# Fitting a nanobody to a helical surface of a DUF222 protein

How does a binder grip a helical surface where charged and polar side chains lie right beside greasy ones? Covering the nonpolar groups is favorable, but burying their polar neighbors costs energy unless new partners take the place of water. That was the problem posed by our target, a DUF222 domain-containing protein from Micrococcales.

The target sequence: MPTFEDPSRDADELAEAARGLAYATRQIESPEDTYEVLGSLHLTLSRIKQGLQQLAAWHDRRASFAATDDGDRVAGHDHTVKAGGWLMIAAASTEQVVQLVMKAHSENGRIAWQPDSAPTRSAGLAEVLAEREAALDPELPASGHTNQSTGLTR

The starting nanobody: QVQLVESGGGSVQAGGSLRLSCAASGVTISTLRLGWFRQAPGKQREFVAAILSGDGGTYYADSVKGRFTITRDNAKNTMYLQMDSLKPEDTAVYYCNAFDASSSSNSQSYWGQGTQVTVSS

Backbone model:
């Protein structure tokens, strides 16, 4: 659960969720899930970009409070401004990643996933359940295959 | 609406000088963090120089300290990067940046489209 007030805990929960996603995407059994995953990744990356910008702003506002361990305030201020600079670059780079994920999500949305073998009637419509998507725990490694498109099913 | 427009880039021999300008419209730069960043081909974008909001303290990457000077002209809503003693390693696209560091709920970052600087040895 996000705290909205404790950035260290929210960052730790984000890291744990990312670990879960990295494991769960090693072996994807439901191709339809890939569309939802890409959409959630788009949203996640946009929010991370905003956090990077806000961390850069925080360093700028706090630069006058900085020193090194030996009390050098000029060096501490300089480190703080440079950290803000790297965070601004990280935010700009994350925006580029957002755009690439958006493009992948758009292409994924045009795919109608075909069955691998046998079953062929319209039985597939029963497999889409929103409740089941709440499961976070990894089961088996997943390969990187993608989910079904929004416009076309089957 | 908000635009940052760089100018002053070009080609110069090693040891030469260039002055980059960044003219802002749609935003008042006197209260913003201002900066220059650069990106060489095949490398990541890197910090070059900044002016903090408020009293205008200036900061430089170690690789340019003593050779580059960032300034601001609030009346012209323009910032500058004076680049002296240029080296081939300074060859890059230079980007100006303005960032509103004053608000946690509406922080905004603005980037120019970049200007090419080429330093020949």
């Amino acid at each position: 659960m996000p705290t909205f007030e404790d950035p260290s805990r929210d960052a730790d929960e984000l890291a744990e969720a990312a670990r879960g996603l990295a494991y769960a995407t090693r072996q994807i059994e439901s191709p339809e899930d890939t569309y939802e995953v890409l959409g959630s990744l788009h949203l996640t990356l946009s929010r991370i970009k905003q956090g990077l910008q806000q961390l850069a702003a925080w360093h700028d506002r706090r630069a006058s409070f900085a020193a090194t361990d030996d009390g050098d305030r000029v060096a501490g201020h300089d480190h703080t401004v440079k950290a803000g600079g790297w965070l601004m670059i990280a935010a700009a780079s994350t925006e580029q990643v957002v755009q690439l994920v958006m493009k992948a999500h758009s292409e994924n949305g045009r795919i109608a996933w075909q069955p691998d073998s046998a079953p062929t009637r319209s039985a597939g419509l029963a497999e889409v359940l929103a409740e089941r998507e709440a499961a976070l725990d990894p089961e088996l490694p997943a390969s990187g295959h993608t989910n079904q498109s929004t416009g076309l099913t089957r | 609406q908000v635009q940052l427009v760089e100018s002053g880039g070009g080609s110069v021999q090693a040891g030469g000088s260039l002055r980059l300008s960044c003219a802002a419209s749609g935003v008042t730069i006197s209260t913003l963090r201002l900066g220059w960043f650069r990106q060489a081909p095949g490398k990541q974008r890197e910090f070059v120089a900044a002016i903090l909001s408020g009293d205008g303290g200036t900061y430089y990457a170690d690789s340019v300290k003593g050779r580059f000077t960032i300034t601001r002209d609030n009346a012209k809503n323009t910032m500058y990067l004076q680049m002296d003693s240029l080296k081939p390693e300074d060859t890059a696209v230079y980007y100006c940046n303005a960032f509103d560091a004053s608000s946690s709920s509406n922080s905004q970052s603005y980037w120019g489209q970049g200007t090419q600087v080429t330093v020949s040895s």

Nobody measured binding here; every structure and outcome was computed. Residues are numbered sequentially along each chain, not by an antibody scheme, and all replacements are in the binder. At the outset, the nanobody had no reliable predicted pose on the target.

## 1. R33Y

In this binder, R33Y reduced predicted binding. It exchanged a flexible, positive side chain in CDR1 for a neutral aromatic ring. Neither version settled convincingly on the target, so no contact could explain the loss, and we kept the starting design.

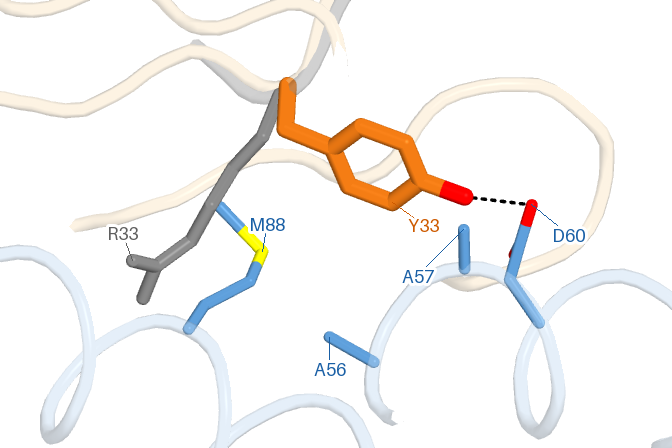
R33Y near target A56, A57, D60 and M88, with the old binder laid onto the new pose; old side chains are gray, new ones orange and target residues blue. Only one of the repeated predictions is pictured each time, with dashes for its possible hydrogen bonds; the text goes by what most predictions agree on, which may be fewer bonds.

## 2. T31P and S109T

For T31P with S109T, the predicted outcome was a loss of affinity. Proline restricts the backbone in CDR1, while threonine adds a methyl group in CDR3. With the pose still uncertain, we could not trace the loss to either, and both were dropped.

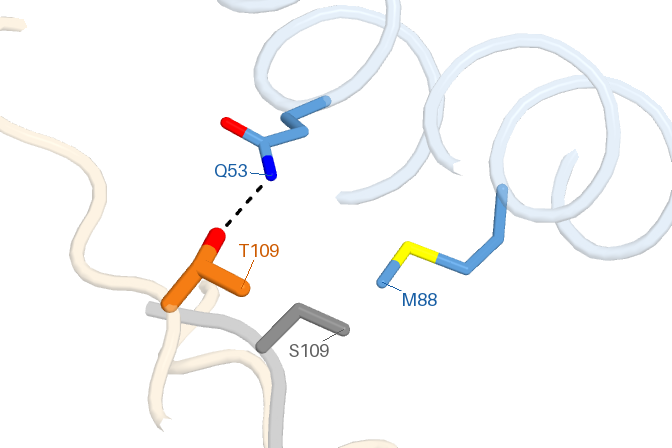
S109T with target Q53 and M88.

## 3. Y59A

Swapped into the starting design, Y59A boosted predicted binding. A credible pose now emerged, with the small CDR2 alanine resting against target V81. A methyl group suits that nonpolar neighbor, and removing the ring may have eased the approach in this particular sequence. This became the best design so far.

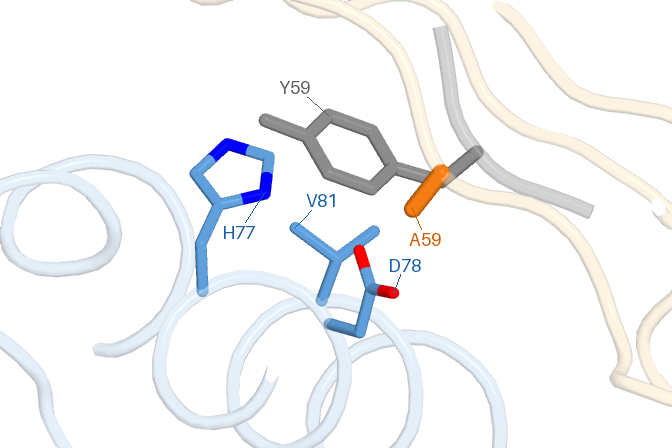
Y59A with target H77, D78 and V81.

## 4. A101S

A101S appeared to improve binding in the prediction. The CDR3 alanine had packed against target A57 and hydrogen-bonded through its backbone to target R61. Serine preserved both interactions and also reached target D60. A small hydroxyl plausibly suited the neighborhood of that carboxylate, and we carried it forward.

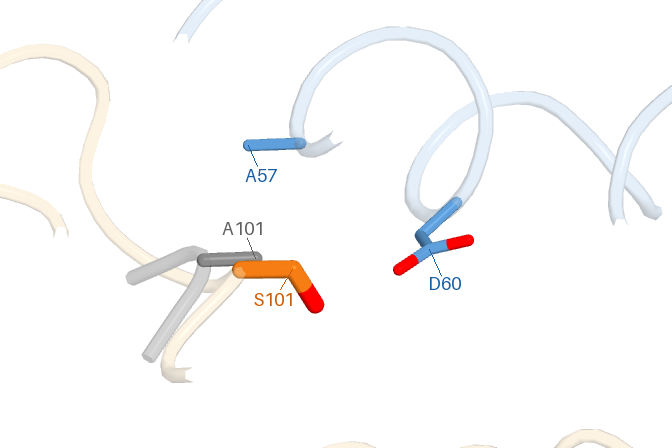
A101S with target A57 and D60.

## 5. R33N

Per the model, R33N probably impaired recognition of the target severely. The binder's arginine had lain against target D60 and M88, forming a salt bridge with D60 and a hydrogen bond to the backbone of target V81. With asparagine, the pose became unreliable again. The shorter, neutral side chain presumably could not span those partners, so arginine stayed.

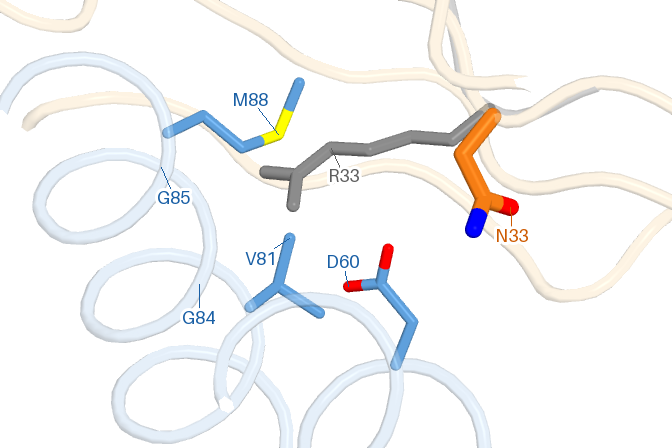
R33N near target D60, V81, G84, G85 and M88, with the variant laid onto the earlier design's pose.

## 6. F99M

In this binder, F99M left predicted binding about the same. Phenylalanine and methionine in CDR3 both covered target A56, A57 and M88, suggesting that this patch accepted either hydrophobic shape. Elsewhere, binder S53 and S101 gained hydrogen bonds to target D60, while binder G56 lost its bond to target H77. The replacement was not adopted.

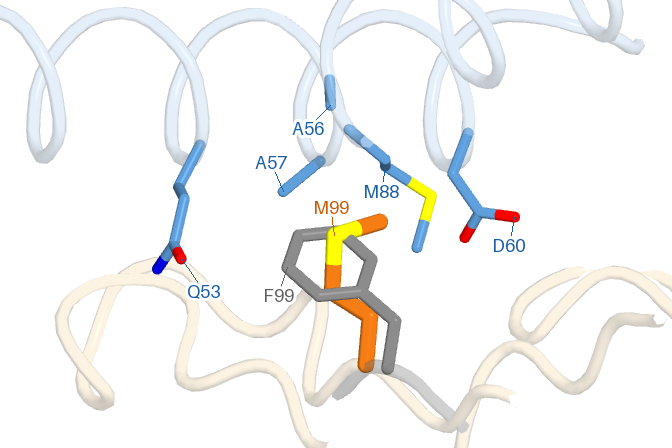
F99M with target Q53, A56, A57, D60 and M88.

## 7. G56L

For G56L, the predicted outcome was weaker binding. The CDR2 glycine had hydrogen-bonded through its backbone to target H77. Leucine found no lasting partner, and binder L52 lost its packing on target V81. Glycine permits backbone angles that leucine disfavors, so the loop may have been distorted. We retained glycine.

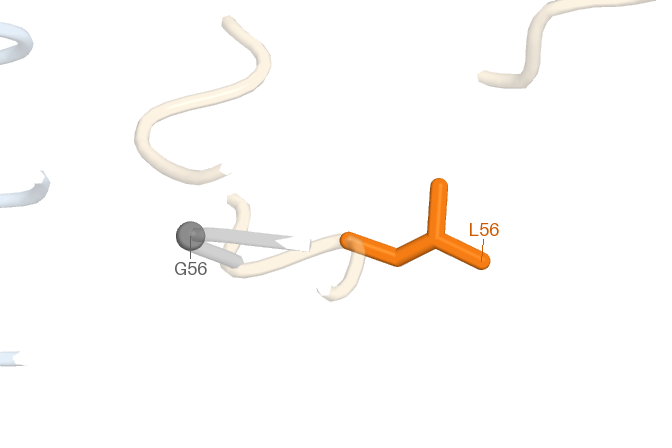
G56L, with the old binder laid onto the new pose and no target residue close enough to draw.

## 8. R33T and N97G

Introduced into the best design so far, R33T with N97G sharply impaired predicted binding. Threonine still touched and hydrogen-bonded to target D60, but lacked arginine's salt bridge and its reach to target M88 and V81. Glycine, in CDR3, gave up asparagine's faint contact with M88. Losing arginine was a plausible cause, given variant 5, although glycine may have contributed. We kept neither.

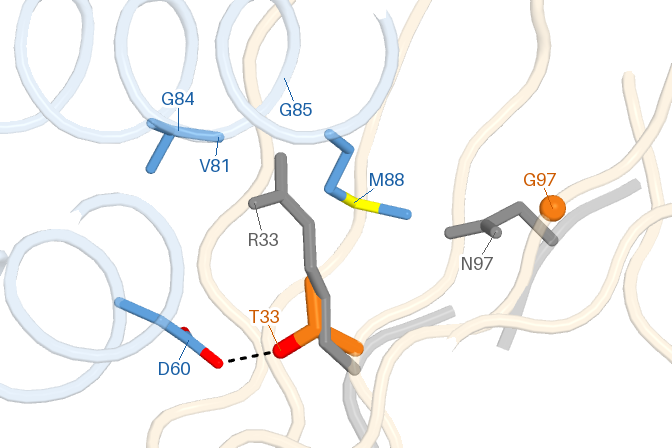
R33T and N97G with target D60, V81, G84, G85 and M88.

## 9. G57R and N97K

G57R with N97K appeared, in the prediction, to damage binding badly. The original CDR2 glycine had only grazed target H77, and the asparagine target M88. With long, positive side chains at both positions, no dependable pose remained. Crowding or burial of charge might have been responsible, but the two effects could not be separated, and the pair was discarded.

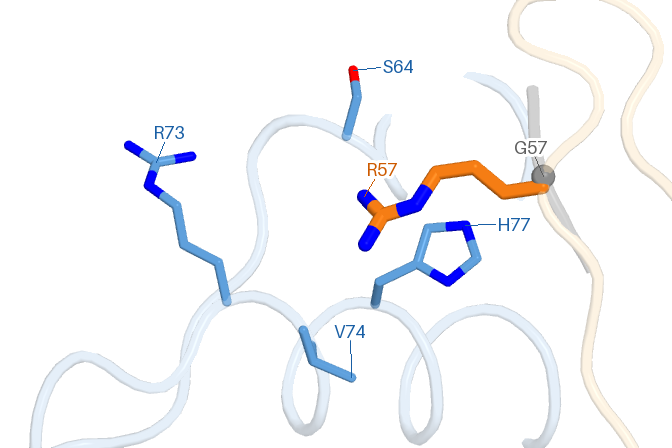
G57R with target S64, R73, V74 and H77.

## 10. L52T and S107G

Per the model, L52T with S107G probably enhanced recognition. In CDR2, leucine had packed on target D60 and V81; the smaller, more polar threonine only brushed these and target A63 and H77. In CDR3, serine had skimmed target Q53 and A57, whereas glycine made a backbone hydrogen bond to Q53.

The framework also engaged, with binder F37 meeting target M88 and binder F47 meeting V81, and the backbone of binder S53 bonded to D60. The gain came despite losing the salt bridge from binder R33 and the hydrogen bond from binder G56. Smaller side chains perhaps let the nanobody reseat itself. Both replacements went forward, with the credit undivided.

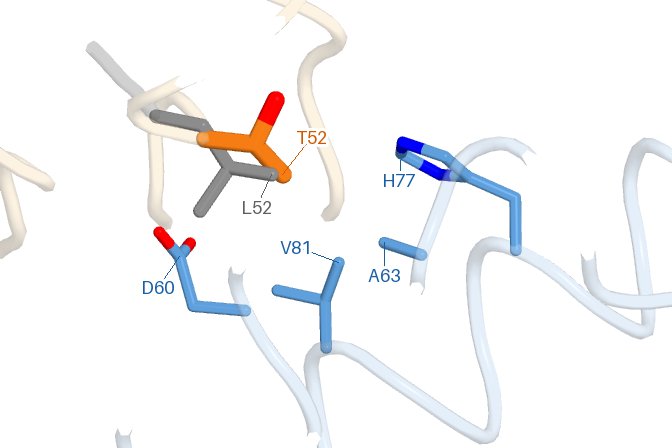
L52T with target D60, A63, H77 and V81.

## 11. N97A and F99M

In this binder, N97A with F99M boosted predicted binding. Locally, little changed: alanine barely reached target M88, like asparagine before it, and methionine covered target A56, A57 and M88, as phenylalanine had. Further away, binder R33 recovered its salt bridge to target D60, and framework R45 and W111 gained packing on target I89 and M88, respectively. Binder G107 lost its bond to target Q53.

F99M alone had been neutral, which hinted that removing a polar amide beside M88 helped. That test used an earlier design, however, so the inference was tentative. The pair joined the best design so far.

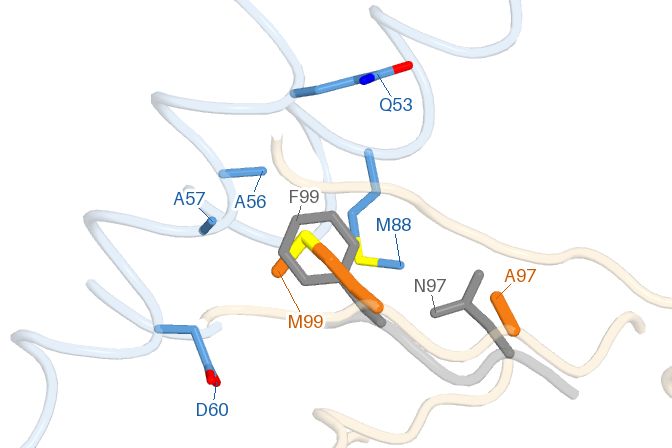
F99M and N97A with target Q53, A56, A57, D60 and M88.

## 12. N106K and G107Q

For N106K with G107Q, the predicted outcome was essentially unchanged affinity. Lysine abandoned asparagine's packing on target Q50 and backbone bond to target Q53. Glutamine, replacing a barely engaged glycine, bonded to Q53 through its backbone, packed on target A57 and hydrogen-bonded to target R61. Binder R33 lost its salt bridge. These trades seemingly canceled, and we passed over the pair.

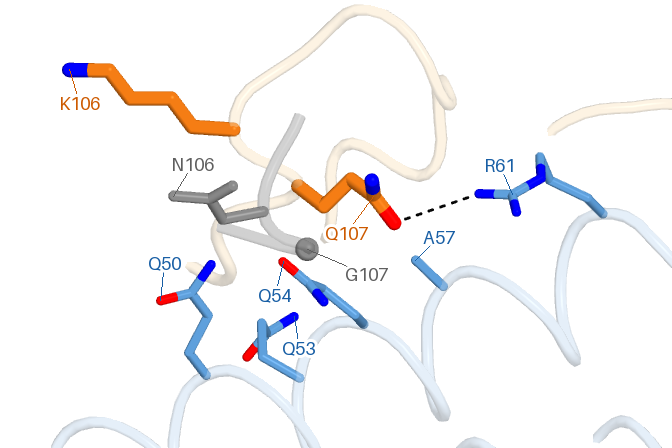
G107Q and N106K with target Q50, Q53, Q54, A57 and R61.

## 13. S103P and G107S

Placed in the best design so far, S103P with G107S did not appreciably alter predicted binding. Proline packed against target R61, which the CDR3 serine had only grazed, while position 107 stayed loosely engaged. Binder S109 gained a hydrogen bond to target Q53, but binder N106 lost its hold on target Q50 and Q53, and the R33 salt bridge disappeared. Neither replacement was retained.

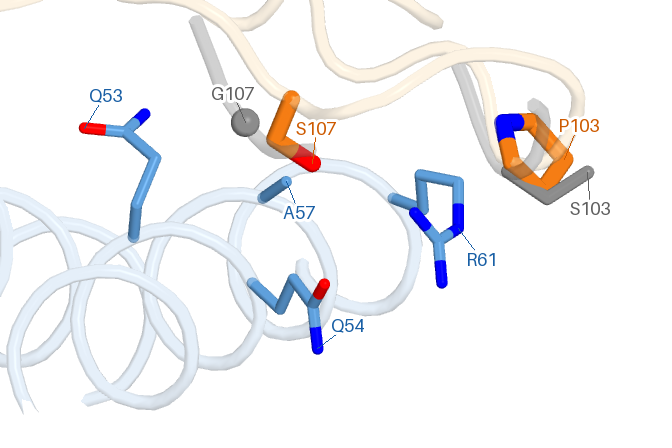
G107S and S103P with target Q53, Q54, A57 and R61.

## 14. G57Y and N106H

G57Y with N106H appeared to have little effect on modelled binding. Where glycine had hardly touched target H77, tyrosine packed on target H77, D78 and V81 and hydrogen-bonded to D78. Histidine kept the backbone bond to target Q53 and traded packing on target Q50 for packing and a hydrogen bond with target Q54. Binder F47 lost contact with V81, possibly offsetting these additions. The best design so far stood.

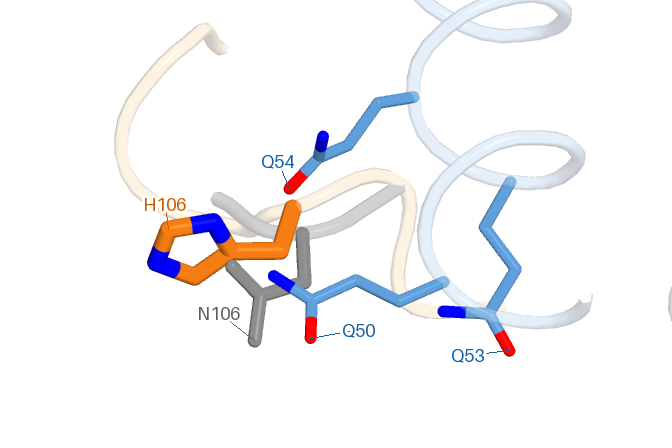
N106H with target Q50, Q53 and Q54.

## 15. T52N

Per the model, T52N probably left recognition intact. Asparagine turned threonine's light touch into hydrogen bonds with the side chain and backbone of target D60. Binder D55 also bonded to target H77, while binder F47 lost its packing on target V81. New hydrogen bonds may only repay the cost of displacing water, and we stayed with threonine.

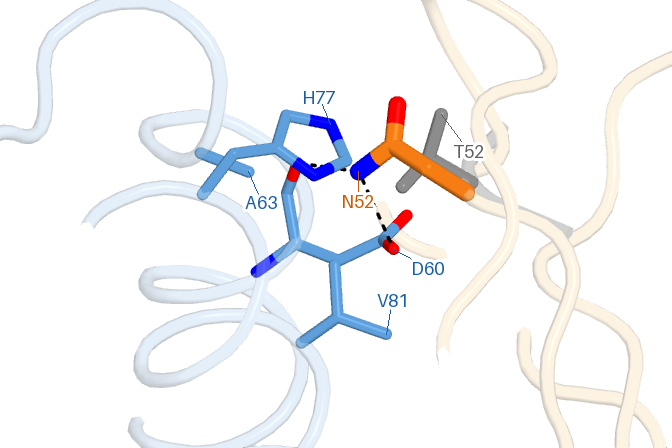
T52N with target D60, A63, H77 and V81.

## 16. A59Y and S101A

In this binder, A59Y with S101A left predicted binding much as it was, although it reversed two earlier gains. Tyrosine kept alanine's packing on target D78 and V81 and added target H77. At position 101, alanine lost only serine's hydrogen bond to target D60. Binder K65 lost its salt bridge to D78, and binder D62 approached that like charge.

The contacts did not explain why so little changed; the earlier benefits may have depended on the surrounding sequence. We kept A59 and S101 in the binder.

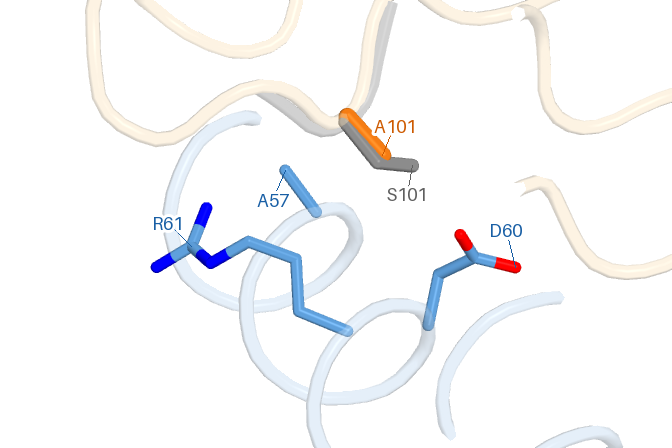
S101A with target A57, D60 and R61.

## 17. G107P and S109T

For G107P with S109T, the predicted outcome was no real change in affinity. Proline packed on target Q53, Q54 and A57, more closely than glycine had, and bonded to Q53 through its backbone. Threonine exchanged serine's slight contact with target M88 for a hydrogen bond to Q53. Meanwhile, the backbone bond of binder N106 shifted from Q53 to Q54, and binder R33 lost its salt bridge. With no net benefit, the pair was set aside.

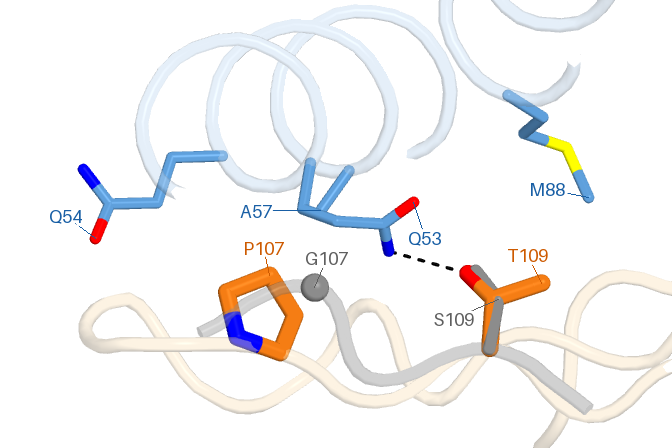
G107P and S109T with target Q53, Q54, A57 and M88.

## 18. G57A

Swapped into the best design so far, G57A made little difference to predicted binding. The added methyl group turned a glancing contact with target H77 into packing, apparently too small an addition to matter. The binder kept its glycine.

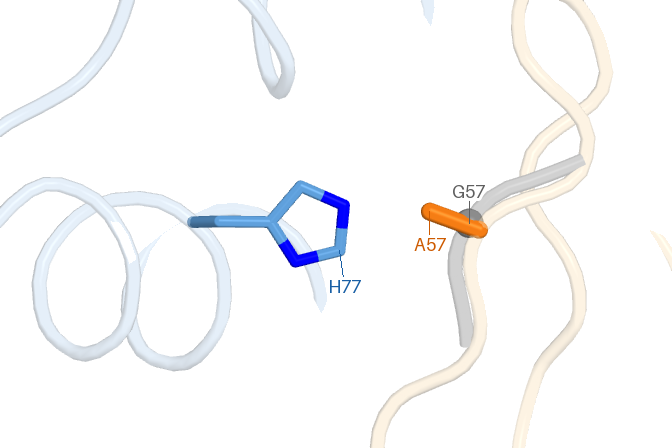
G57A with target H77.

## What this target wants

The best design overall was variant 11, carrying L52T, Y59A, N97A, F99M, A101S and S107G. It had a confident modelled interface and was predicted to bind far better than the start.

Its sequence: QVQLVESGGGSVQAGGSLRLSCAASGVTISTLRLGWFRQAPGKQREFVAAITSGDGGTAYADSVKGRFTITRDNAKNTMYLQMDSLKPEDTAVYYCAAMDSSSSSNGQSYWGQGTQVTVSS

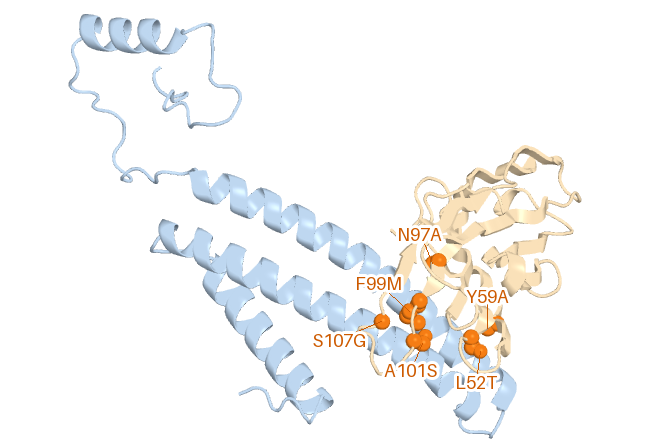
The final complex, with the target pale blue, the binder pale orange and side chains that differ from the start as orange spheres.

Most clearly, the predictions favored arginine at binder position 33, long enough to link target D60, V81 and M88. That reach seemed to matter more than its salt bridge, which came and went without an overall penalty. Small hydroxyl side chains at binder positions 53 and 101 gave D60 further partners, though the one at 101 was not always needed.

They also favored nonpolar cover: methionine or phenylalanine at binder 99 over target A56, A57 and M88, and framework F37 and W111 over target M88 and I89. Binder F47 and A59 covered target V81. At the edge, binder D62 and K65 paired with target K82 and D78, respectively. Apart from positions 59 and 99, these roles came from the structure and were not tested by replacement.

Small residues at binder 52, 59, 97 and 107 accompanied the gains, although larger ones were later tolerated at 52, 59 and 107. The predictions argued against shortening or neutralizing binder R33, putting leucine in place of binder G56, or adding long positive side chains at 57 and 97 together. Once the central contacts were in place, extra ones around the rim brought no further predicted gain.